# A nanobody against a bacterial LytTR-type domain

The target was a bacterial HTH LytTR-type domain-containing protein: MNIFEYTFRMLEVHTKEGVYYQQAKISECLEKMRPYGFAMPHKSFVVNLDQVRGIKGYEITMMDGSVLPLSQKKGKAFREELNLFLAGRL

The starting binder was a nanobody: QVQLQESGGGLVQAGGSLRLSCAASGNIFSIYAAGWYRQAPGKEREFVAGIVRSGTAYADSVKGRFTISRDNAKNTVYLQMNSLKPEDTAVYYCAAKINRLYPTYWGQGTQVTVSS

Predicted starting complex, target first:
């Protein structure tokens, strides 16, 4: 699982096997997935930090080429989480 | 730069049906995601239905009675409302996103009134 996308009360789950849908709160998704290296760059997204290619401005590029928004409000915390994640990968 | 226009509202008896349309116009290539919300007098706006790609979601109060769909060629989103009840009476608003990066656009609303 690489990306959880929340739009119009629907949680879209992006996996290697396809895209799946469920009606769940993205905050509950984050709580469950944070121990597995996931973080929230934007109110509509929870992403696998292992699958982040980079950040430029307020845009995140994922390893699969997807471009996702980084909110101004969450940007500092997300960058800190990514840096800690990368530092822990020895 | 993008406008949403709802249509298809009106007065209908309980048990009846209506089909709402939401046409997107302006500087738009396609609709990425869309939703319907409603607001009764004195109440908060509430979610009714949403569509993202092929996935759909519904409020519990409308499941099995309402169906959201879209026609990508026409940049139009629909809400088929069957088995209407007086508690469905509200102004219905269309919402749409044109991509992941831009904020949500909103229509002006269309009145649905269900008489007993």
């Amino acid at each position: 699982m690489n990306i959880f996308e929340y739009t119009f009360r629907m949680l879209e789950v992006h996996t290697k096997e396809g895209v799946y849908y469920q009606q769940a709160k993205i905050s509950e998704c984050l709580e469950k997935m944070r121990p597995y290296g996931f973080a929230m760059p934007h109110k509509s997204f929870v992403v696998n930090l292992d699958q982040v290619r980079g950040i430029k401005g307020y845009e995140i590029t994922m390893m699969d080429g997807s471009v996702l928004p980084l909110s101004q409000k969450k940007g500092k915390a997300f960058r800190e989480e990514l840096n800690l994640f990368l530092a822990g990968r020895l | 730069q993008v406008q949403l226009q709802e249509s298809g509202g009106g007065l209908v008896q309980a048990g009846g049906s209506l089909r709402l349309s939401c046409a997107a116009s302006g500087n738009i290539f396609s609709i990425y995601a869309a939703g319907w919300y409603r607001q009764a007098p004195g109440k908060e706006r509430e979610f009714v239905a949403g569509i993202v790609r092929s996935g759909t979601a519904y409020a519990d109060s409308v499941k099995g009675r309402f169906t959201i769909s879209r026609d990508n060629a026409k940049n139009t989103v629909y809400l088929q409302m069957n088995s209407l009840k007086p508690e469905d009476t509200a102004v219905y608003y269309c919402a749409a996103k044109i991509n992941r990066l831009y904020p949500t656009y909103w229509g002006q609303g269309t009145q649905v009134t269900v008489s007993s």

The site lay mostly on the target's strands, with Phe8 and Arg9 in a loop. The binder's framework, CDR1 and CDR3 gathered around Phe8, while CDR2 met the target's Met10 and Glu12, and CDR3 reached on to Phe45 and Leu68. Numbering is sequential along each chain, not by an antibody scheme.

Every structure and effect described here was computed, not measured. Each round mutated the binder's best design so far, called the template, and was compared with it.

## CDR1 and the neighboring CDR2

Round 1 made Y32F in CDR1, where Tyr32 packed against the target's Glu5 and hydrogen-bonded to it. Binding-wise, the variant was predicted to be impaired. It could not be placed confidently on the target. Phenylalanine lacks only the hydroxyl, suggesting that this group mattered.

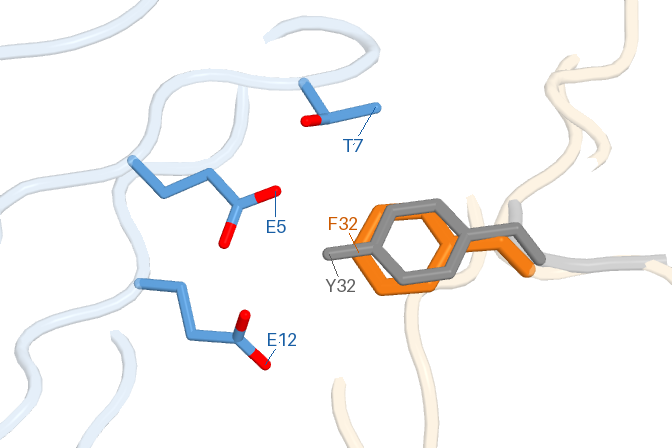
Y32F near the target's Glu5, Thr7 and Glu12, with the old side chain gray, the new one orange and target residues blue. Throughout, dashed lines are the polar contacts of just the one model drawn; a bond that most other predictions lack is treated as absent in the text.

Round 2 tried S54F in CDR2, where Ser54 only grazed the target's Tyr21. What it produced was weaker predicted binding. No reliable pose emerged, perhaps because the ring needed more room than the position offered.

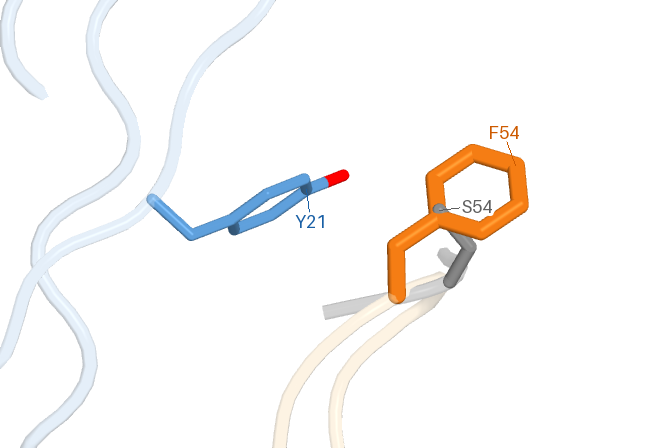
S54F beside the target's Tyr21.

Round 3 paired Y32S, at the tyrosine bonded to the target's Glu5, with T56S, at a CDR2 threonine that brushed the target's Met10. The computed result was impaired binding, with the pose uncertain. Serine's hydroxyl might have fallen short of Glu5, though neither mutation was tested alone. The starting design remained the template.

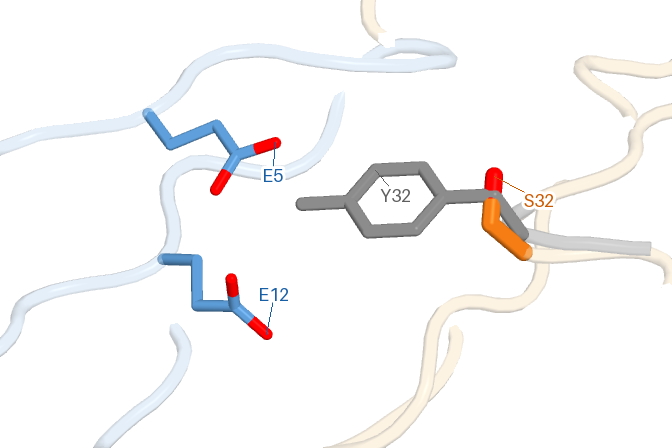
Y32S laid onto the template's pose, with the target's Glu5 and Glu12.

## CDR2 along the Met10 and Glu12 strand

Round 4 made A57L, replacing a CDR2 alanine that packed on the target's Met10 and Gln23. For binding, this was predicted to be beneficial, and it entered the template. Leu57 lay against the target's Arg9 and Met10, whose long side chains plausibly suited a larger hydrophobic partner.

The surrounding contacts shifted too. The binder's Val52 reached the target's Glu12, and Ser54 gained backbone and side-chain hydrogen bonds to it. Meanwhile, the binder's Arg53 lost its salt bridge to Glu12, and Phe47 came off the target's Phe8.

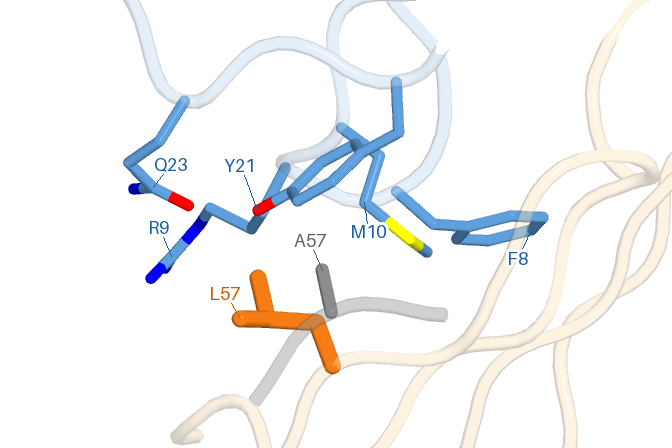
A57L among the target's Phe8, Arg9, Met10, Tyr21 and Gln23.

Round 5 tested R53E, at an arginine now in only faint contact with the target's Glu12. With it swapped in, the nanobody ended up a stronger binder in the model, and the mutation was kept. Glu53 packed on the target's Val19 and hydrogen-bonded through its backbone to Glu12, while the binder's Phe47 returned to Phe8. A backbone bond needs no particular charge, so the gain may have reflected how the loop sat.

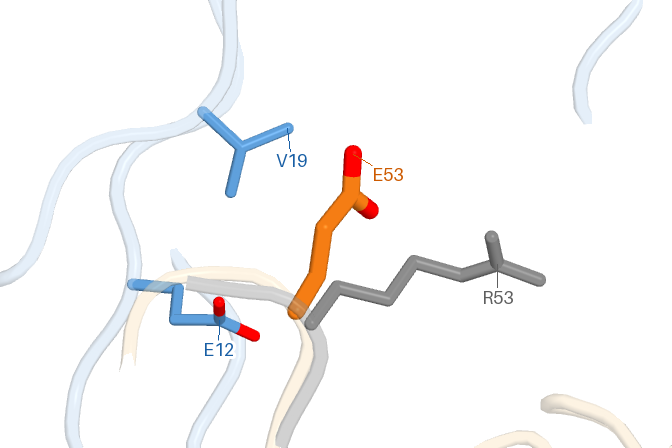
R53E with the target's Glu12 and Val19.

Round 6 made V52L, where Val52 nestled against the target's Thr7, Met10 and Glu12. In predicted binding, the variant was severely impaired. Its pose was unreliable, hinting that the space fitted compact valine too closely to take a longer side chain.

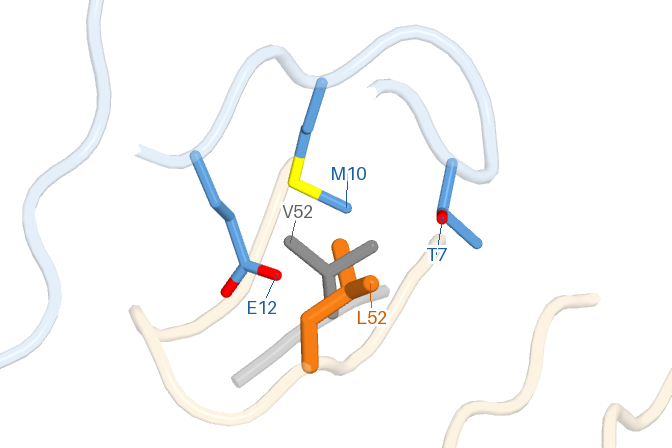
V52L with the target's Thr7, Met10 and Glu12.

Round 7 tried S54G. By now Ser54 hydrogen-bonded to the target's Glu12 and packed against it, Val19, Tyr20 and Tyr21. The mutation produced much weaker modelled binding, with no dependable placement. Glycine gave up the hydroxyl and probably loosened the loop.

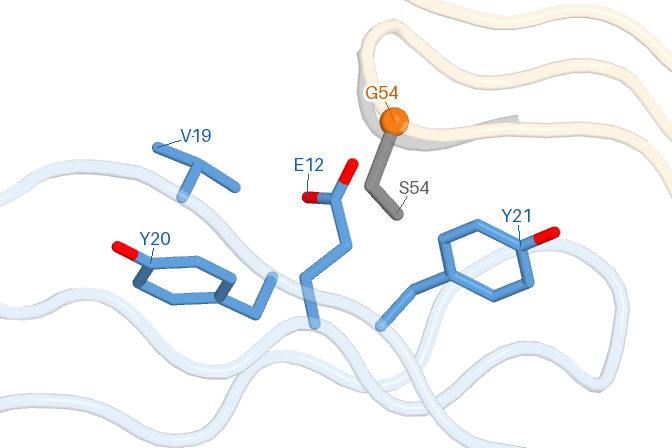
S54G with the target's Glu12, Val19, Tyr20 and Tyr21.

Round 8 put S54D at the same serine, bonded to the target's Glu12. The prediction was greatly impaired binding, and the complex was left uncertain. Aspartate is small and polar, but it would have replaced a hydrogen-bond donor with a negative charge beside a glutamate.

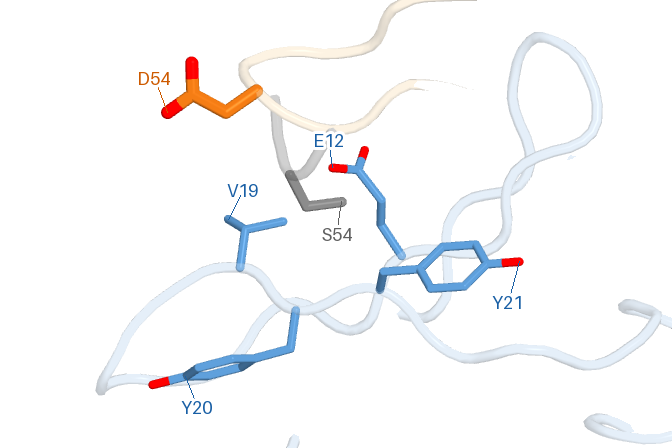
S54D overlaid on the template's pose, near the target's Glu12, Val19, Tyr20 and Tyr21.

## CDR2 and CDR3 on either side of Glu5

Round 9 combined G50L and R100G. Gly50 in CDR2 lightly touched the target's Phe8 and Met10. Arg100 in CDR3 formed a salt bridge with the target's Glu5, hydrogen-bonded to His14 and packed on Phe45 and Leu68. The pair was predicted to be highly detrimental, and no convincing pose was found. Crowding at position 50, the loss of arginine's contacts, or both could have been responsible.

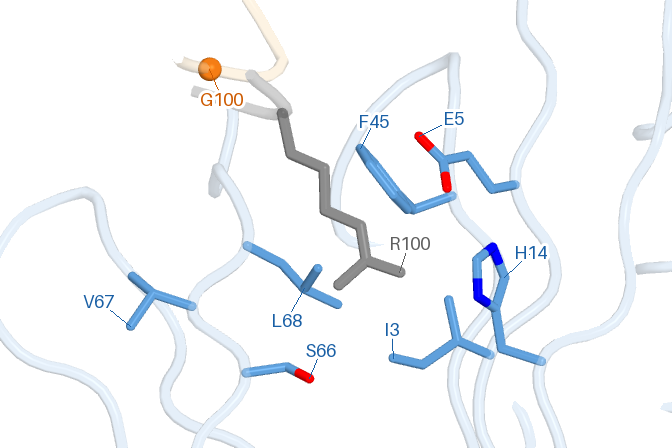
R100G laid onto the template's pose, with target residues including Glu5, His14, Phe45 and Leu68.

Round 10 made S54Y, at the serine held between the target's Glu12 and its Val19 to Tyr21 stretch. The nanobody ended up a far weaker predicted binder, without a settled pose. Tyrosine has a hydroxyl, but its ring likely carried that group too far out to stand in for serine's.

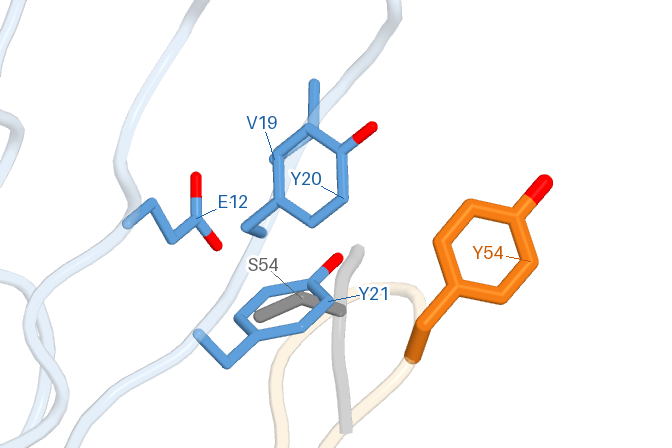
S54Y with the target's Glu12, Val19, Tyr20 and Tyr21.

Round 11 tried K97L in CDR3, where Lys97 packed on the target's Phe8. Binding-wise, the variant was computed to be badly impaired, and its placement was doubtful. Leucine might seem a natural partner for an aromatic ring, but lysine's unbranched reach or its charge may have mattered more.

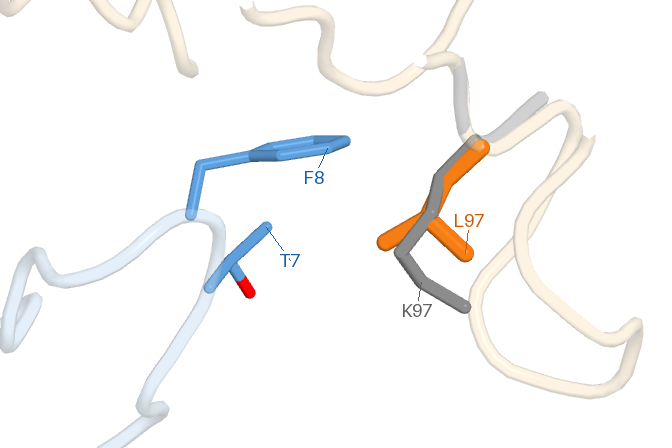
K97L beside the target's Thr7 and Phe8.

Round 12 tested R100L, at the arginine linking the target's Glu5 and His14 to Phe45 and Leu68. This produced much weaker predicted binding and no trustworthy pose. Leucine could suit the hydrophobic pair, but it offered nothing polar to Glu5 or His14.

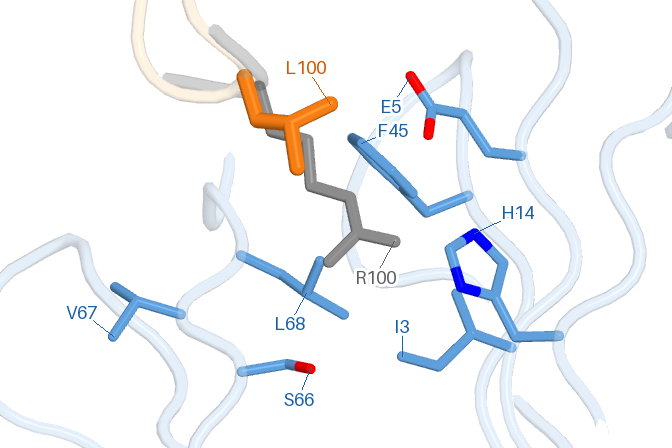
R100L with target residues including Glu5, His14, Phe45 and Leu68.

Round 13 paired A96I, at a CDR3 alanine that skimmed the target's Phe8, with R100K, at the arginine salt-bridged to the target's Glu5. The model returned greatly improved binding, and both mutations joined the template.

Ile96 still hardly met Phe8. Lys100 packed on the target's Glu5, His14, Phe45 and Leu68, keeping a positive charge but not arginine's salt bridge or hydrogen bond. The binder's Lys97 gained the target's Thr7, and Leu101 left Leu68. These contacts did not explain so large a gain, and neither mutation could be credited separately.

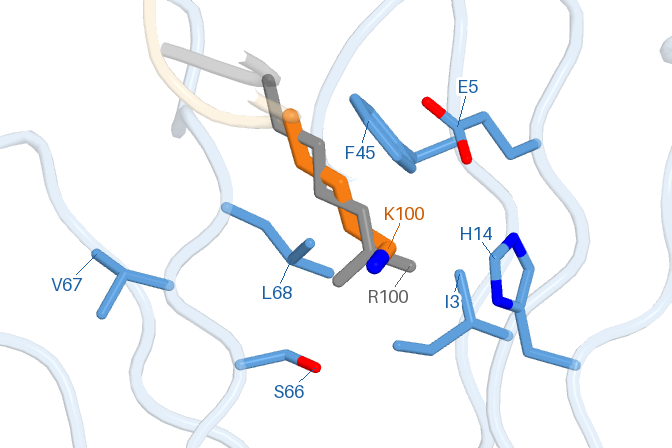
R100K with target residues including Glu5, His14, Phe45 and Leu68.

Round 14 made S54Y on this template, where Ser54 still hydrogen-bonded to the target's Glu12 and packed on Val19 and Tyr20. It was predicted to be strongly detrimental. The pose was again uncertain, so the CDR3 mutations had apparently made no room for a ring here.

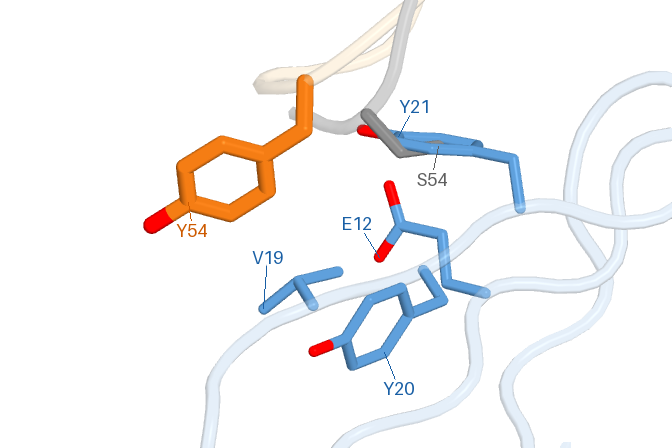
S54Y near the target's Glu12, Val19, Tyr20 and Tyr21.

Round 15 combined E53K and K100H. Glu53 now packed only on the target's Val19, and Lys100 lay across Glu5, His14, Phe45 and Leu68. With both swapped in, the nanobody became a much weaker binder in the model.

Lys53 kept Val19 and made a backbone hydrogen bond to the target's Glu12. His100 hydrogen-bonded to Glu5 and retained Phe45 and Leu68, but lost His14. Histidine's shorter, mostly neutral side chain or the charge reversal at 53 may have been costly; the new hydrogen bonds did not ensure a better outcome.

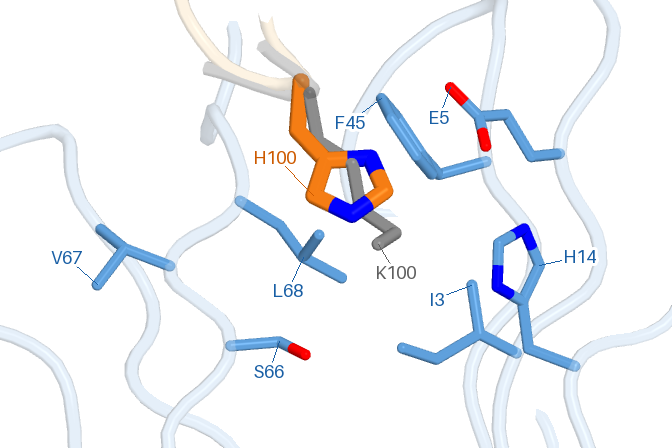
K100H with target residues including Glu5, His14, Phe45 and Leu68.

## The packing residues of CDR2 and CDR3

Round 16 paired V52Y with L101M. Val52 sat against the target's Thr7, Met10 and Glu12, and Leu101 against its Glu59, Val67 and Pro69. Predicted binding was sharply impaired, with no credible pose. Crowding at 52 would agree with round 6, although methionine's share was unknown.

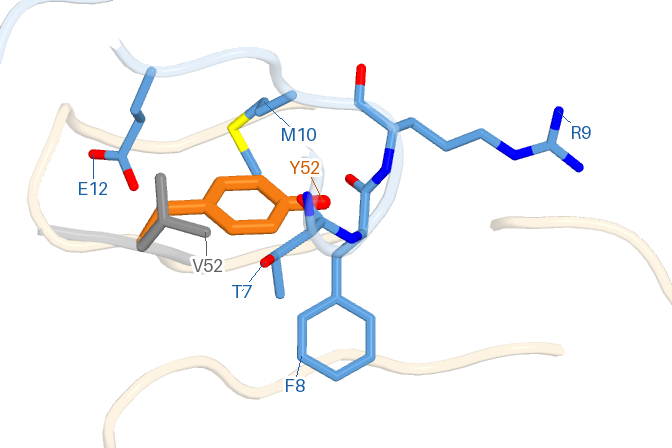
V52Y overlaid on the template's pose, with the target's Thr7, Phe8, Arg9, Met10 and Glu12.

Round 17 combined G50K, at the glycine just short of the target's Phe8 and Met10, with L57D, at the leucine packed on its Arg9 and Met10. Together they produced far weaker computed binding, and the nanobody could not be reliably positioned. Lysine may not have fitted, and aspartate would have sacrificed hydrophobic packing despite the nearby arginine.

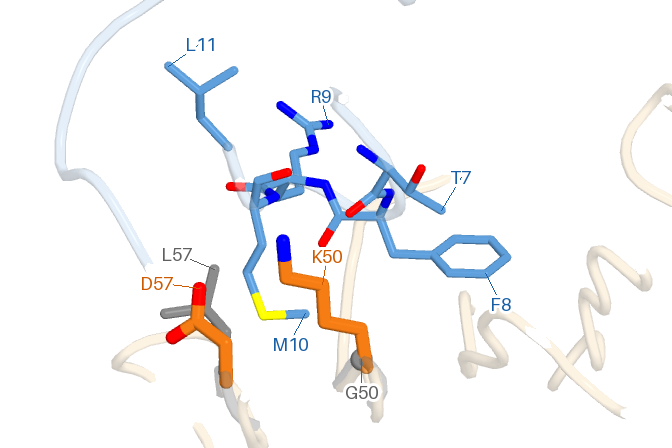
L57D and G50K laid onto the template's pose, along the target's Thr7 to Leu11.

## What this target wants

The best design came from round 13 and carried R53E, A57L, A96I and R100K. Its predicted binding was far better than the start's, with a confidently modelled interface.

Its sequence was: QVQLQESGGGLVQAGGSLRLSCAASGNIFSIYAAGWYRQAPGKEREFVAGIVESGTLYADSVKGRFTISRDNAKNTVYLQMNSLKPEDTAVYYCAIKINKLYPTYWGQGTQVTVSS

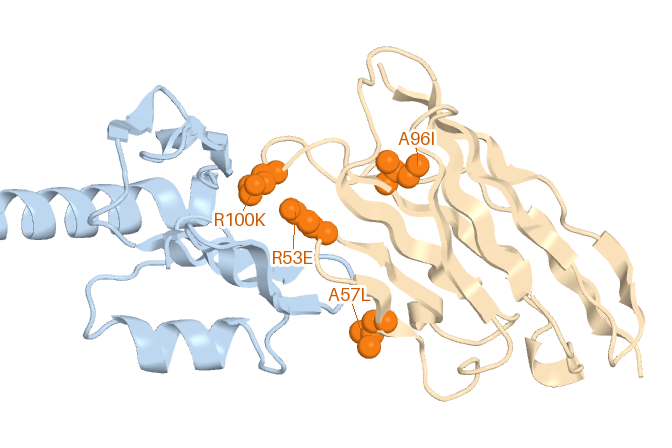
The final complex, with the target pale blue, the binder pale orange and side chains that differ from the start as orange spheres.

The predictions favored a design that surrounded the target's Phe8 with the binder's Ala33, Tyr37, Phe47, Ala95, Lys97 and Thr104. Of these, only Lys97 was mutated, and leucine was a poor substitute. Facing the target's Glu5, they favored tyrosine at binder position 32 and a long, positive side chain at 100, with lysine alongside Ile96 doing best. The binder's Leu101 covered the target's Val67 and Pro69 but was never mutated alone.

In CDR2, the predictions favored compact valine at 52, glutamate over arginine at 53, serine at 54 as a small donor to the target's Glu12, and leucine at 57 against its Arg9 and Met10. They argued against extra bulk at 52, against glycine, aspartate or a ring at 54, and against leucine at 100. Enlarging Gly50, putting aspartate at 57, or using glycine or histidine at 100 also fared poorly, though only in paired mutations.